Fitting a minibinder to an archaeal Longin domain

A site that places oily helical side chains beside an exposed strand edge poses two chemical problems. A binder has to cover the nonpolar surface closely, and it has to offer backbone hydrogen bonds to the strand while accommodating the charges along it. The target here, an archaeal FUZ/MON1/HPS1 first Longin domain-containing protein, presented such a site to a 69-residue minibinder. All structures and outcomes described here were computed, and none was measured.

Target sequence: MEPLKVIEEEPILLIIMDNSGATYFNHIFIANWDHSDLFSSFMSAFNTFMDEIFSKSIDRIRVGENTILINPVESFLACYVIKGQSYPALQKLTRFTEAIRENTKVWNALKKSTKTIEMLELDKHPALKAVINEIFS

Starting binder sequence: NRLVKIILELLKALYDVISEIEGPGDEKKDIEIDLKDDDGEETLVRVEVEEGFEAGAERIYDVIERRRQ

Backbone model:
């Protein structure tokens, strides 16, 4: 019997947003993808959808081999975009939502971001950077 | 129907972005949306490229609207 391959997803994008579609954090795993016109168009359509249609009831969107996993954390939504296997990715997203809620430095930064209407910059938030590096390495 | 149009634009944007990520090709890419209600029950809506995104957007809207109180 051939040994089972260890199969993990290819990470693409990680987003924290609220129910109105406002984005408070994004992290792009794919090099050179961060400012494409298509990324901007997707974010605009996704933000509009969240604002108008009330999307907490959506767990997952699949397109071809890619999946958007969506997990609520109180008043926020964490979205993880991947290529490949969704089960390991769902485990990582679950760990992420638990970590950001339970880590007081991260949670307070996120709440402050909603008050200032400023996106979190990873370089300015070492606790969040540590969480991401631990889970999505 | 404005809400259906919003969903339609999302489906188009998703398809375009994912097509760029996966690269050019002749293969169609179906969109599947997994909708969960408050009880944890899931409804899978599959949108096939050949049927067009308008019918899929209407189905997604109908599922979401049924769950609004």
């Amino acid at each position: 019997m051939e040994p089972l391959k260890v199969i993990e997803e290819e990470p693409i994008l990680l987003i924290i947003m609220d129910n109105s579609g406002a984005t408070y954090f994004n992290h792009i795993f794919i090099a050179n993808w961060d400012h494409s016109d298509l990324f901007s168009s997707f974010m605009s359509a996704f933000n509009t959808f969240m604002d108008e249609i009330f999307s907490k009831s959506i767990d997952r969107i699949r397109v071809g081999e890619n999946t958007i996993l969506i997990n609520p954390v109180e008043s926020f939504l964490a979205c993880y975009v991947i290529k490949g296997q969704s089960y390991p990715a769902l485990q990582k997203l679950t760990r992420f939502t638990e970590a950001i809620r339970e880590n007081t430095k991260v949670w307070n930064a996120l709440k402050k971001s909603t008050k200032t209407i400023e996106m979190l910059e990873l370089d300015k938030h070492p606790a969040l950077k540590a969480v991401i590096n631990e889970i999505f390495s | 129907n404005r809400l259906v149009k919003i969903i339609l634009e999302l489906l188009k944007a998703l398809y375009d972005v994912i097509s760029e990520i996966e690269g050019p090709g002749d293969e169609k890419k179906d969109i599947e949306i997994d909708l969960k209600d408050d009880d944890g029950e899931e409804t899978l809506v599959r949108v096939e490229v050949e049927e067009g995104f308008e019918a899929g957007a209407e189905r997604i809207y109908d599922v979401i609207e049924r769950r609004r109180q």

In the starting model, the binder's first helix lay across target residues Phe42, Phe46, Phe49 and Ile53, while its first strand paired with the target's backbone between Ser57 and Gly64. Each round mutated the running best, initially this starting design, and mutations were carried forward only if the variant ranked higher.

Round 1 combined Ile33→Tyr and Leu35→Gln in the binder's first strand. Ile33 had rested against target Ile58 and Ile61, and Leu35 against Ile58. The pair was predicted to be severely damaging. No reliable pose emerged, so the new contacts could not be read. A bulky phenol and a polar amide may have suited this oily patch poorly, although their separate effects were unknown.

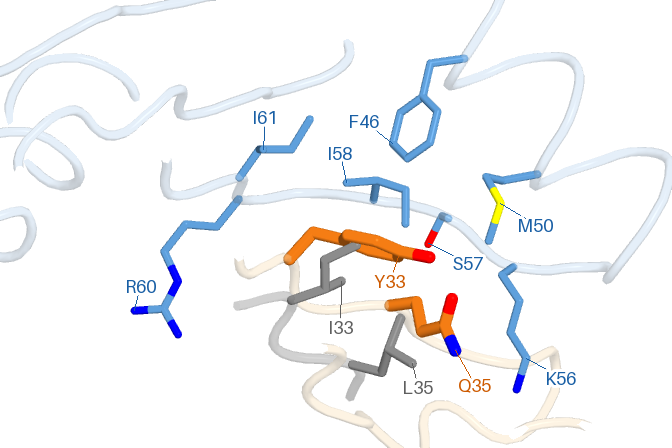
Ile33→Tyr and Leu35→Gln near target Phe46, Ile58 and Ile61, with old side chains in gray, new ones in orange and target residues in blue. These views use one predicted model apiece and draw its polar contacts as dashes; the discussion ignores those that don't recur across predictions.

Round 2 tried Glu32→Tyr and Ile33→Asp on the same strand. Glu32 had formed a backbone hydrogen bond and a salt bridge with target Arg62, while Ile33 met the two target isoleucines. The modelled interaction became far weaker, again without a trustworthy pose. Burying a carboxylate is costly, which made Asp33 a plausible cause, but the tyrosine could also have contributed.

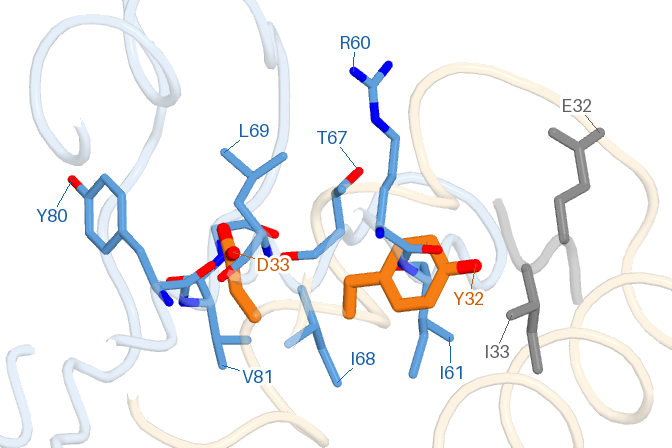
Glu32→Tyr and Ile33→Asp, with the variant laid onto the earlier design's pose near target Arg60, Ile61 and Ile68.

Round 3 made the single strand mutation Asp34→Thr. The aspartate had paired through its backbone with target Asp59 and Arg60 and leaned on Arg60, with its negative charge close to that of Asp59. The change was predicted to be advantageous, and the variant became the running best. Thr34 kept the backbone bonds and touched both target residues, while contacts along the binder's first helix shifted. Relief of charge repulsion was a likely reason, perhaps helped by the preference of a beta-branched side chain for strands.

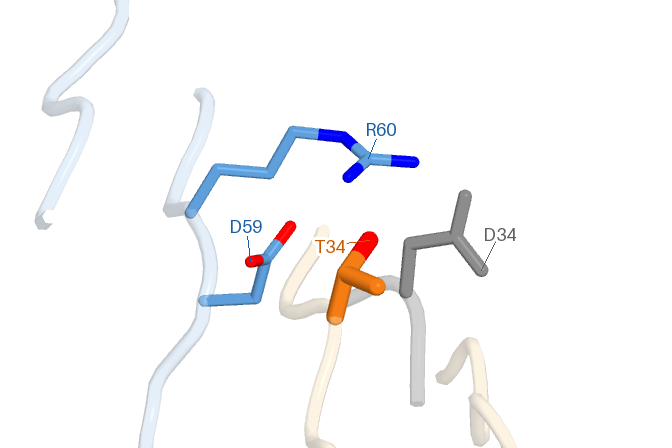
Asp34→Thr beside target Asp59 and Arg60.

Round 4 introduced Asp37→Leu at the end of that strand, where the aspartate had lain against target Lys56 in a salt bridge. The modelled interaction got weaker. Leu37 found no consistent partner, and several contacts of the binder's first helix rearranged. The mutation had apparently given up a charge pair without burying nonpolar surface in return.

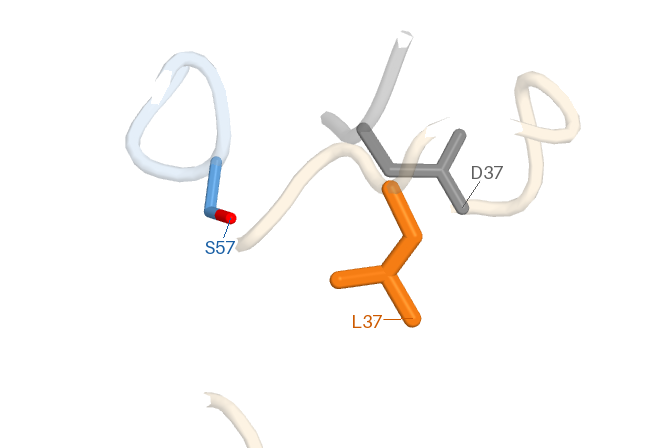
Asp37→Leu near target Ser57, with the old binder laid onto the new pose.

Round 5 paired Ala13→Tyr in the first helix with Ile33→Tyr in the strand. In the running best, Ala13 touched target Phe42, and Ile33 touched target Phe46 and Ile61. The prediction was a large loss of binding, and the binder could not be placed with confidence. Crowding by the larger rings seemed plausible. All three variants that replaced Ile33 had fared very badly, which pointed to that position, though each carried a second mutation.

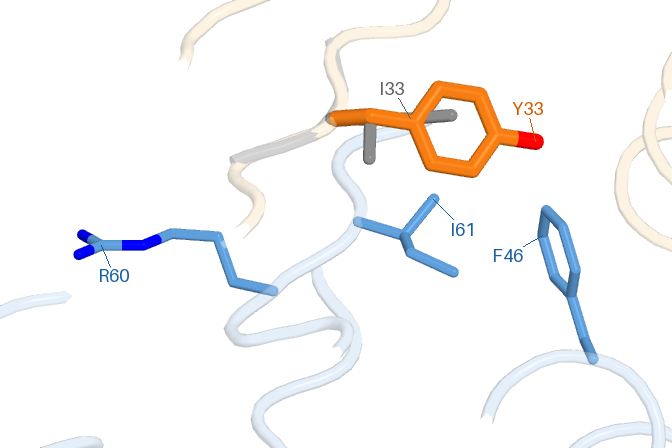
Ile33→Tyr near target Phe46, Arg60 and Ile61.

Round 6 tested Asp38→Asn in a binder loop, where the aspartate only grazed target Ser55. The mutation was predicted to be tolerated, leaving the running best unchanged. Asn38 made no lasting contact, suggesting that the charge at this peripheral position mattered little.

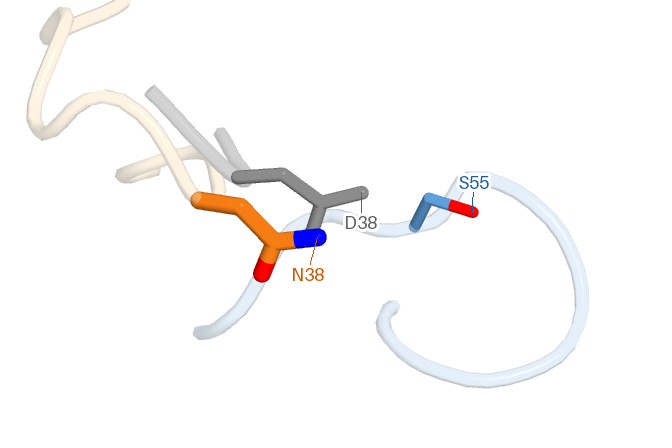
Asp38→Asn near target Ser55.

Round 7 combined Lys36→Leu with Asp38→Leu. Lys36, in the strand, had made a backbone hydrogen bond to target Ser57 and a salt bridge to target Asp59, while Asp38 brushed Ser55. The modelled interaction stayed about as strong, and neither mutation was kept. Leu36 preserved the backbone bond and lay against Asp59, and Leu38 hardly reached Ser55. Binder Asp37 also lost its salt bridge to target Lys56, a hint that this bridge alone did not explain round 4.

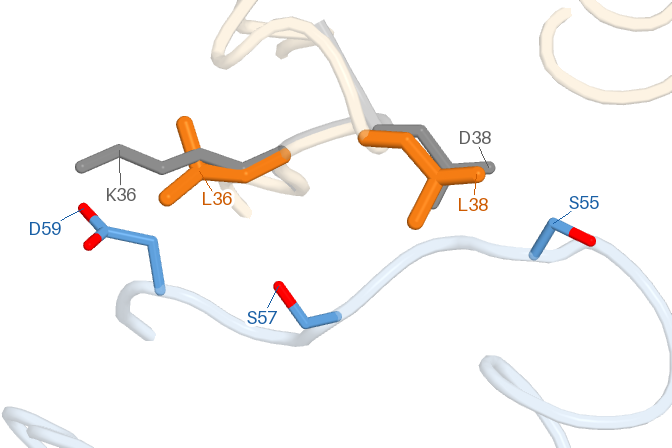
Lys36→Leu and Asp38→Leu beside target Ser55, Ser57 and Asp59.

Round 8 replaced the same two residues, with the same initial contacts, by Lys36→Arg and Asp38→Glu. Predicted binding was essentially unchanged, so the running best stood. Arg36 hydrogen-bonded to target Ser57 and retained the Asp59 salt bridge, but approached the positive charge of target Arg60. Glu38 had no stable partner. With lysine, leucine and arginine all accepted at binder position 36, the backbone bond they shared seemed more important than the side chain.

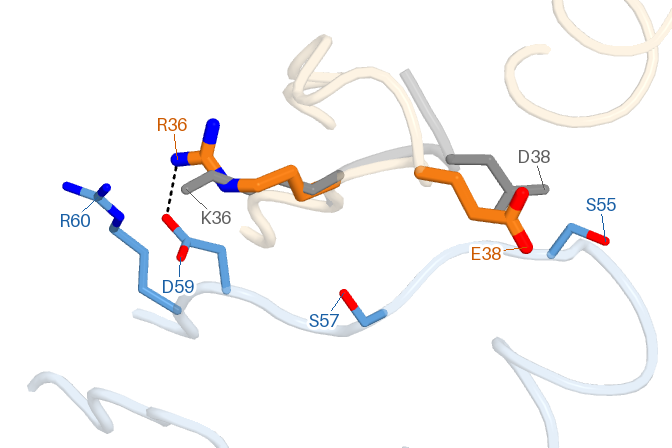
Lys36→Arg and Asp38→Glu with target Ser55, Ser57, Asp59 and Arg60.

Round 9 moved to the binder's second helix with Tyr61→Lys, replacing a ring that had rested on target Phe54. This was predicted to be tolerated and was not carried forward. Lys61 made no persistent contact, while the binder's first helix gained contacts with target Thr48 and Glu52 and lost some with Phe49, Ile53 and Phe54. Either the ring contributed little or the shift compensated for it.

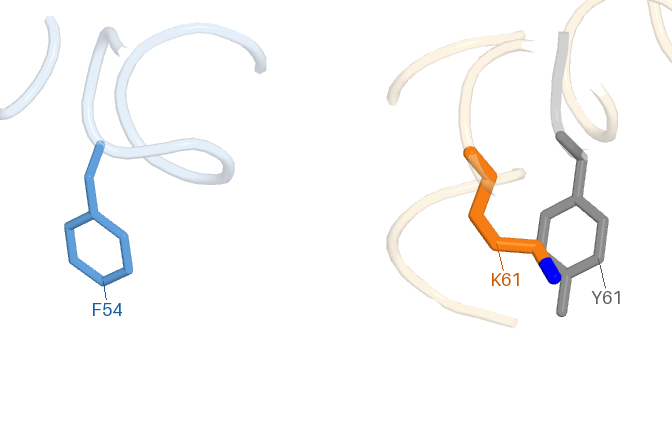
Tyr61→Lys near target Phe54.

Round 10 joined Leu10→Ile in the first helix to Glu42→Asp in the second strand. Leu10 had sat against target Phe46 and Phe49, and binder Glu42 near the like-charged target Asp59. The combination was predicted to be damaging. Ile10 touched both rings and also target Phe42, and Asp42 remained near Asp59, but binder Leu3, Ile18 and Ile21 each lost a contact. Branching close to the backbone may have disturbed how the helix sat, although neither mutation was tested alone.

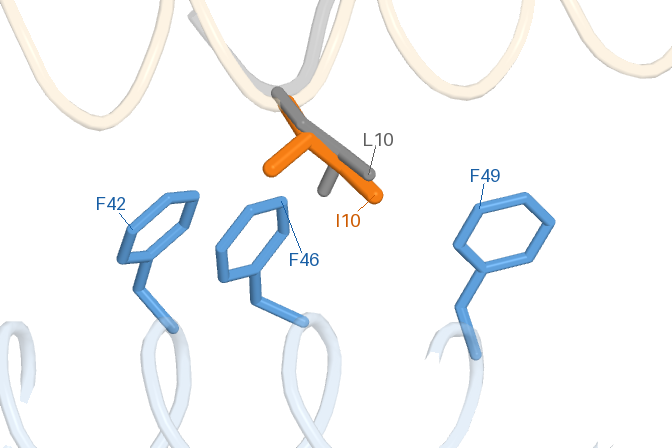
Leu10→Ile among target Phe42, Phe46 and Phe49.

Round 11 shortened a first-helix side chain with Ile18→Val. The isoleucine had reached target Val63, Asn66 and Ile68. The modelled interaction held about level, and Ile18 stayed in the running best. Val18 still met Val63 and Asn66, so the lost contact with Ile68 had probably been a modest one.

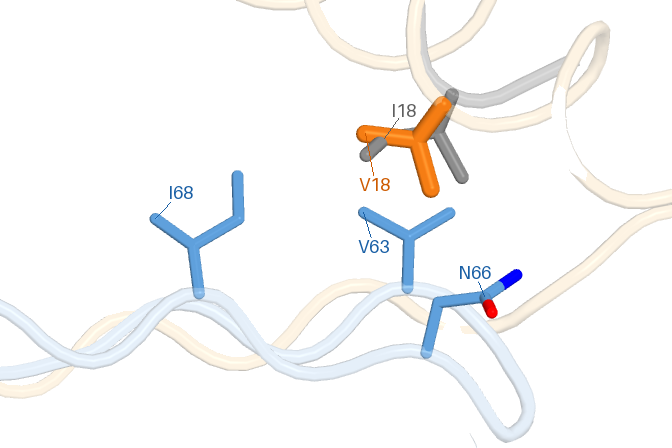
Ile18→Val beside target Val63, Asn66 and Ile68.

Round 12 brought together Ile21→Thr in the helix and Glu32→Gln in the strand. Ile21 had touched target Ile12 and Trp33, and Glu32 had paired with target Arg62. The two were predicted to be tolerated together, and the running best did not change. Thr21 just skimmed target Lys83, while Gln32 kept only the backbone bond. Binder Leu14 shifted from target Ile61 and Val63 toward Phe39 and Met43, an adjustment that may have offset the losses.

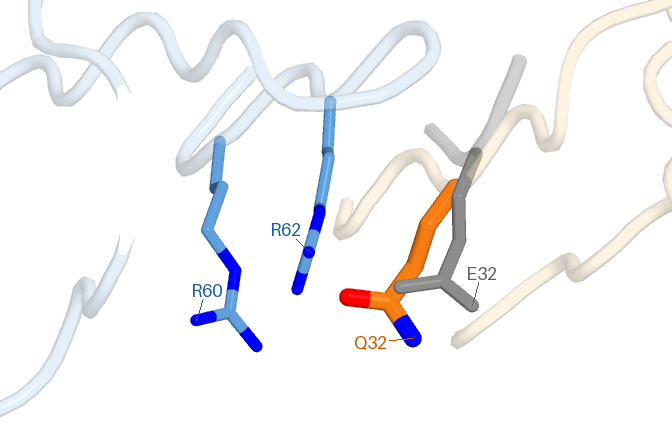
Glu32→Gln near target Arg60 and Arg62.

Round 13 tested Val17→Trp in the first helix, where valine had contacted target Phe39 and Phe42. The modelled interaction got stronger, giving a new running best. Trp17 kept those partners, extended to target Leu13, Trp33, Leu38 and Val81, and hydrogen-bonded to the backbone of target His35. The indole probably filled nonpolar space that valine had left open, while its ring NH found an acceptor.

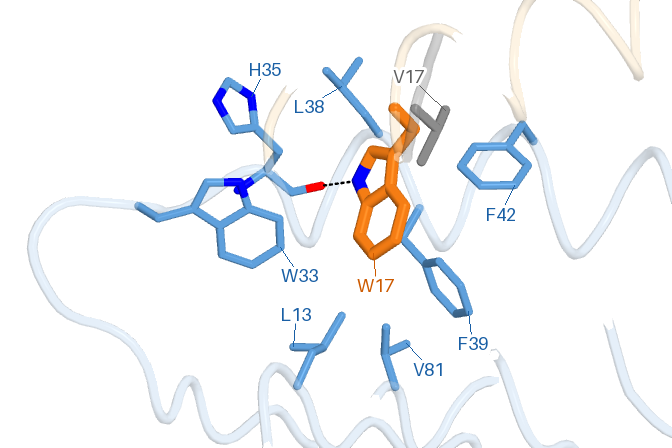
Val17→Trp among target Leu13, Trp33, His35, Leu38, Phe39, Phe42 and Val81.

Round 14 made Glu32→Asp. The glutamate had lain along target Arg62, joined to it by a salt bridge and a backbone bond. The mutation was predicted to be neutral and was set aside. Asp32 kept both bonds but lost the side-chain packing. Together with the glutamine variant, this suggested some freedom in length and charge as long as the backbone stayed paired.

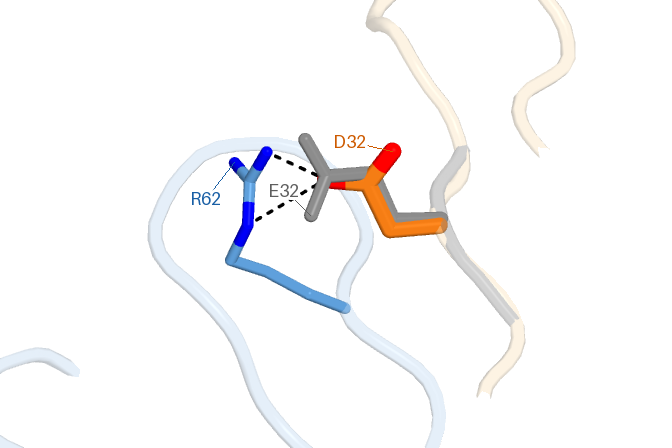
Glu32→Asp beside target Arg62.

Round 15 combined Glu20→Ala in the helix with Leu35→Phe in the strand. Glu20 had touched target His35 and made a hydrogen bond involving backbone with target Trp33, while Leu35 lay against target Met50, Lys56 and Ile58. The pair was predicted to be advantageous, and both mutations entered the running best. Ala20 scarcely reached Trp33, and Phe35 had the same neighbors as the leucine. The ring may have filled that space better, and alanine favors helices, but the contacts did not reveal which change helped.

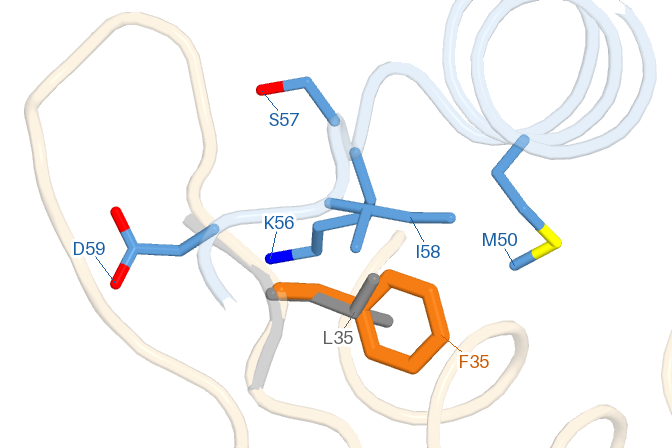
Leu35→Phe near target Met50, Lys56 and Ile58.

Round 16 tried Ile21→Leu with the loop mutation Asp30→His. Ile21 had contacted target Ile12 and Trp33, and Asp30 had shared a backbone hydrogen bond with target Gly64. The modelled interaction changed little, so neither was retained. Leu21 kept only Ile12, and His30 lightly brushed target Arg62, Val63 and Gly64 without the backbone bond. New contacts elsewhere, including a hydrogen bond from binder Glu22 to the backbone of target Glu65, may have compensated.

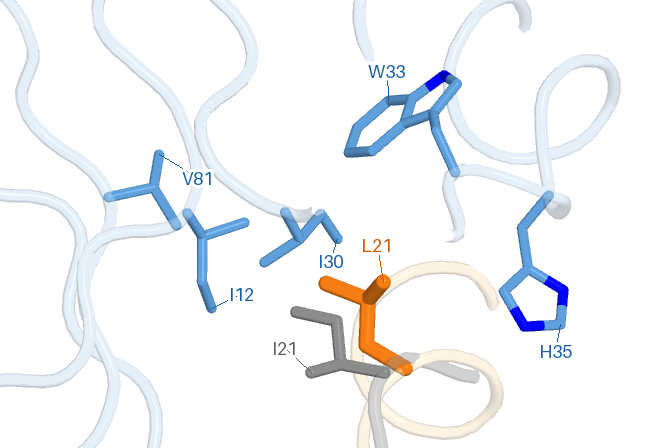
Ile21→Leu near target Ile12, Trp33 and His35.

Round 17 changed two helix neighbors with Trp17→Leu and Ile18→Phe. Trp17 had occupied the pocket around target Trp33, Leu38, Phe42 and Val81 and bonded to the His35 backbone, while Ile18 touched target Val63, Asn66 and Ile68. The modelled interaction grew stronger, and this variant became the running best. Leu17 retained Trp33, Leu38 and Phe42 but lacked the hydrogen bond. Phe18 kept the isoleucine's partners and added Val81, which the tryptophan had previously reached. The two side chains may have shared the space better with the ring at position 18, though neither could be credited alone.

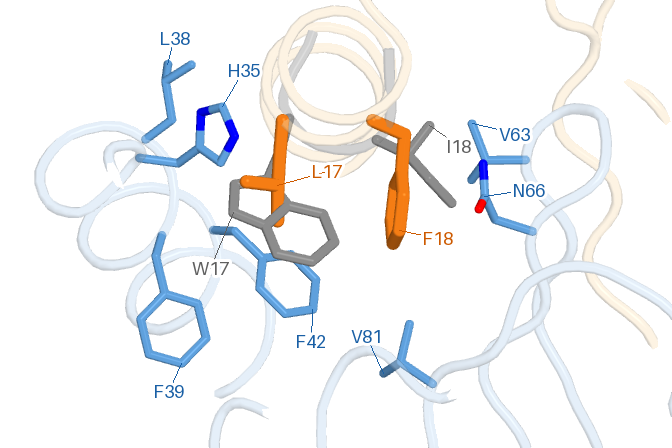
Trp17→Leu and Ile18→Phe among target Leu38, Phe42, Val63, Asn66 and Val81.

That variant was the best overall and was predicted to bind far better than the start. It differed from the starting binder by Val17→Leu, Ile18→Phe, Glu20→Ala, Asp34→Thr and Leu35→Phe.

Final binder sequence: NRLVKIILELLKALYDLFSAIEGPGDEKKDIEITFKDDDGEETLVRVEVEEGFEAGAERIYDVIERRRQ

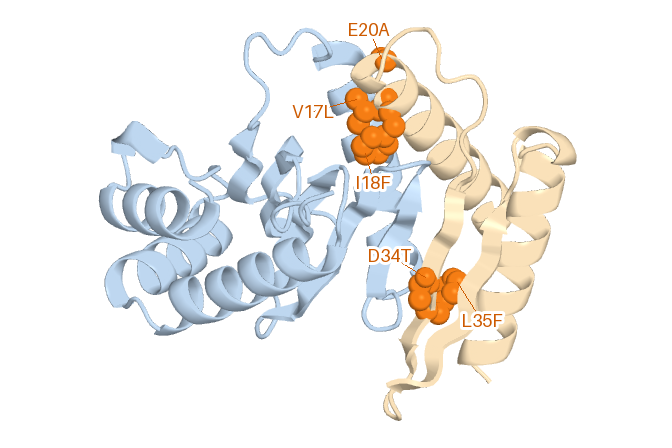
The whole final complex, with the target in pale blue, the binder in pale orange and the side chains that differ from the start as orange spheres.

The predictions favored a binder helix with a continuous nonpolar face, in which Ile6, Ile7, Leu10, Ala13 and Leu14 covered the region around target Phe42, Phe46 and Phe49. Binder positions 17 and 18 did best with one aromatic and one aliphatic side chain, reaching toward target Trp33 and Val81. Along the binder strand, the predictions favored backbone pairing at positions 32, 34 and 36, with Ile33 and Phe35 facing the nonpolar patch around target Ile58, a neutral threonine at 34 beside target Asp59, and aspartate at 37. Binder positions 21, 30, 32, 36, 38 and 61 appeared more permissive. The predictions argued against a negative charge at binder position 34 and leucine at 37. On the less direct evidence of paired mutations, they also argued against beta-branching at 10 and, most strongly, a charged or bulky polar replacement for Ile33.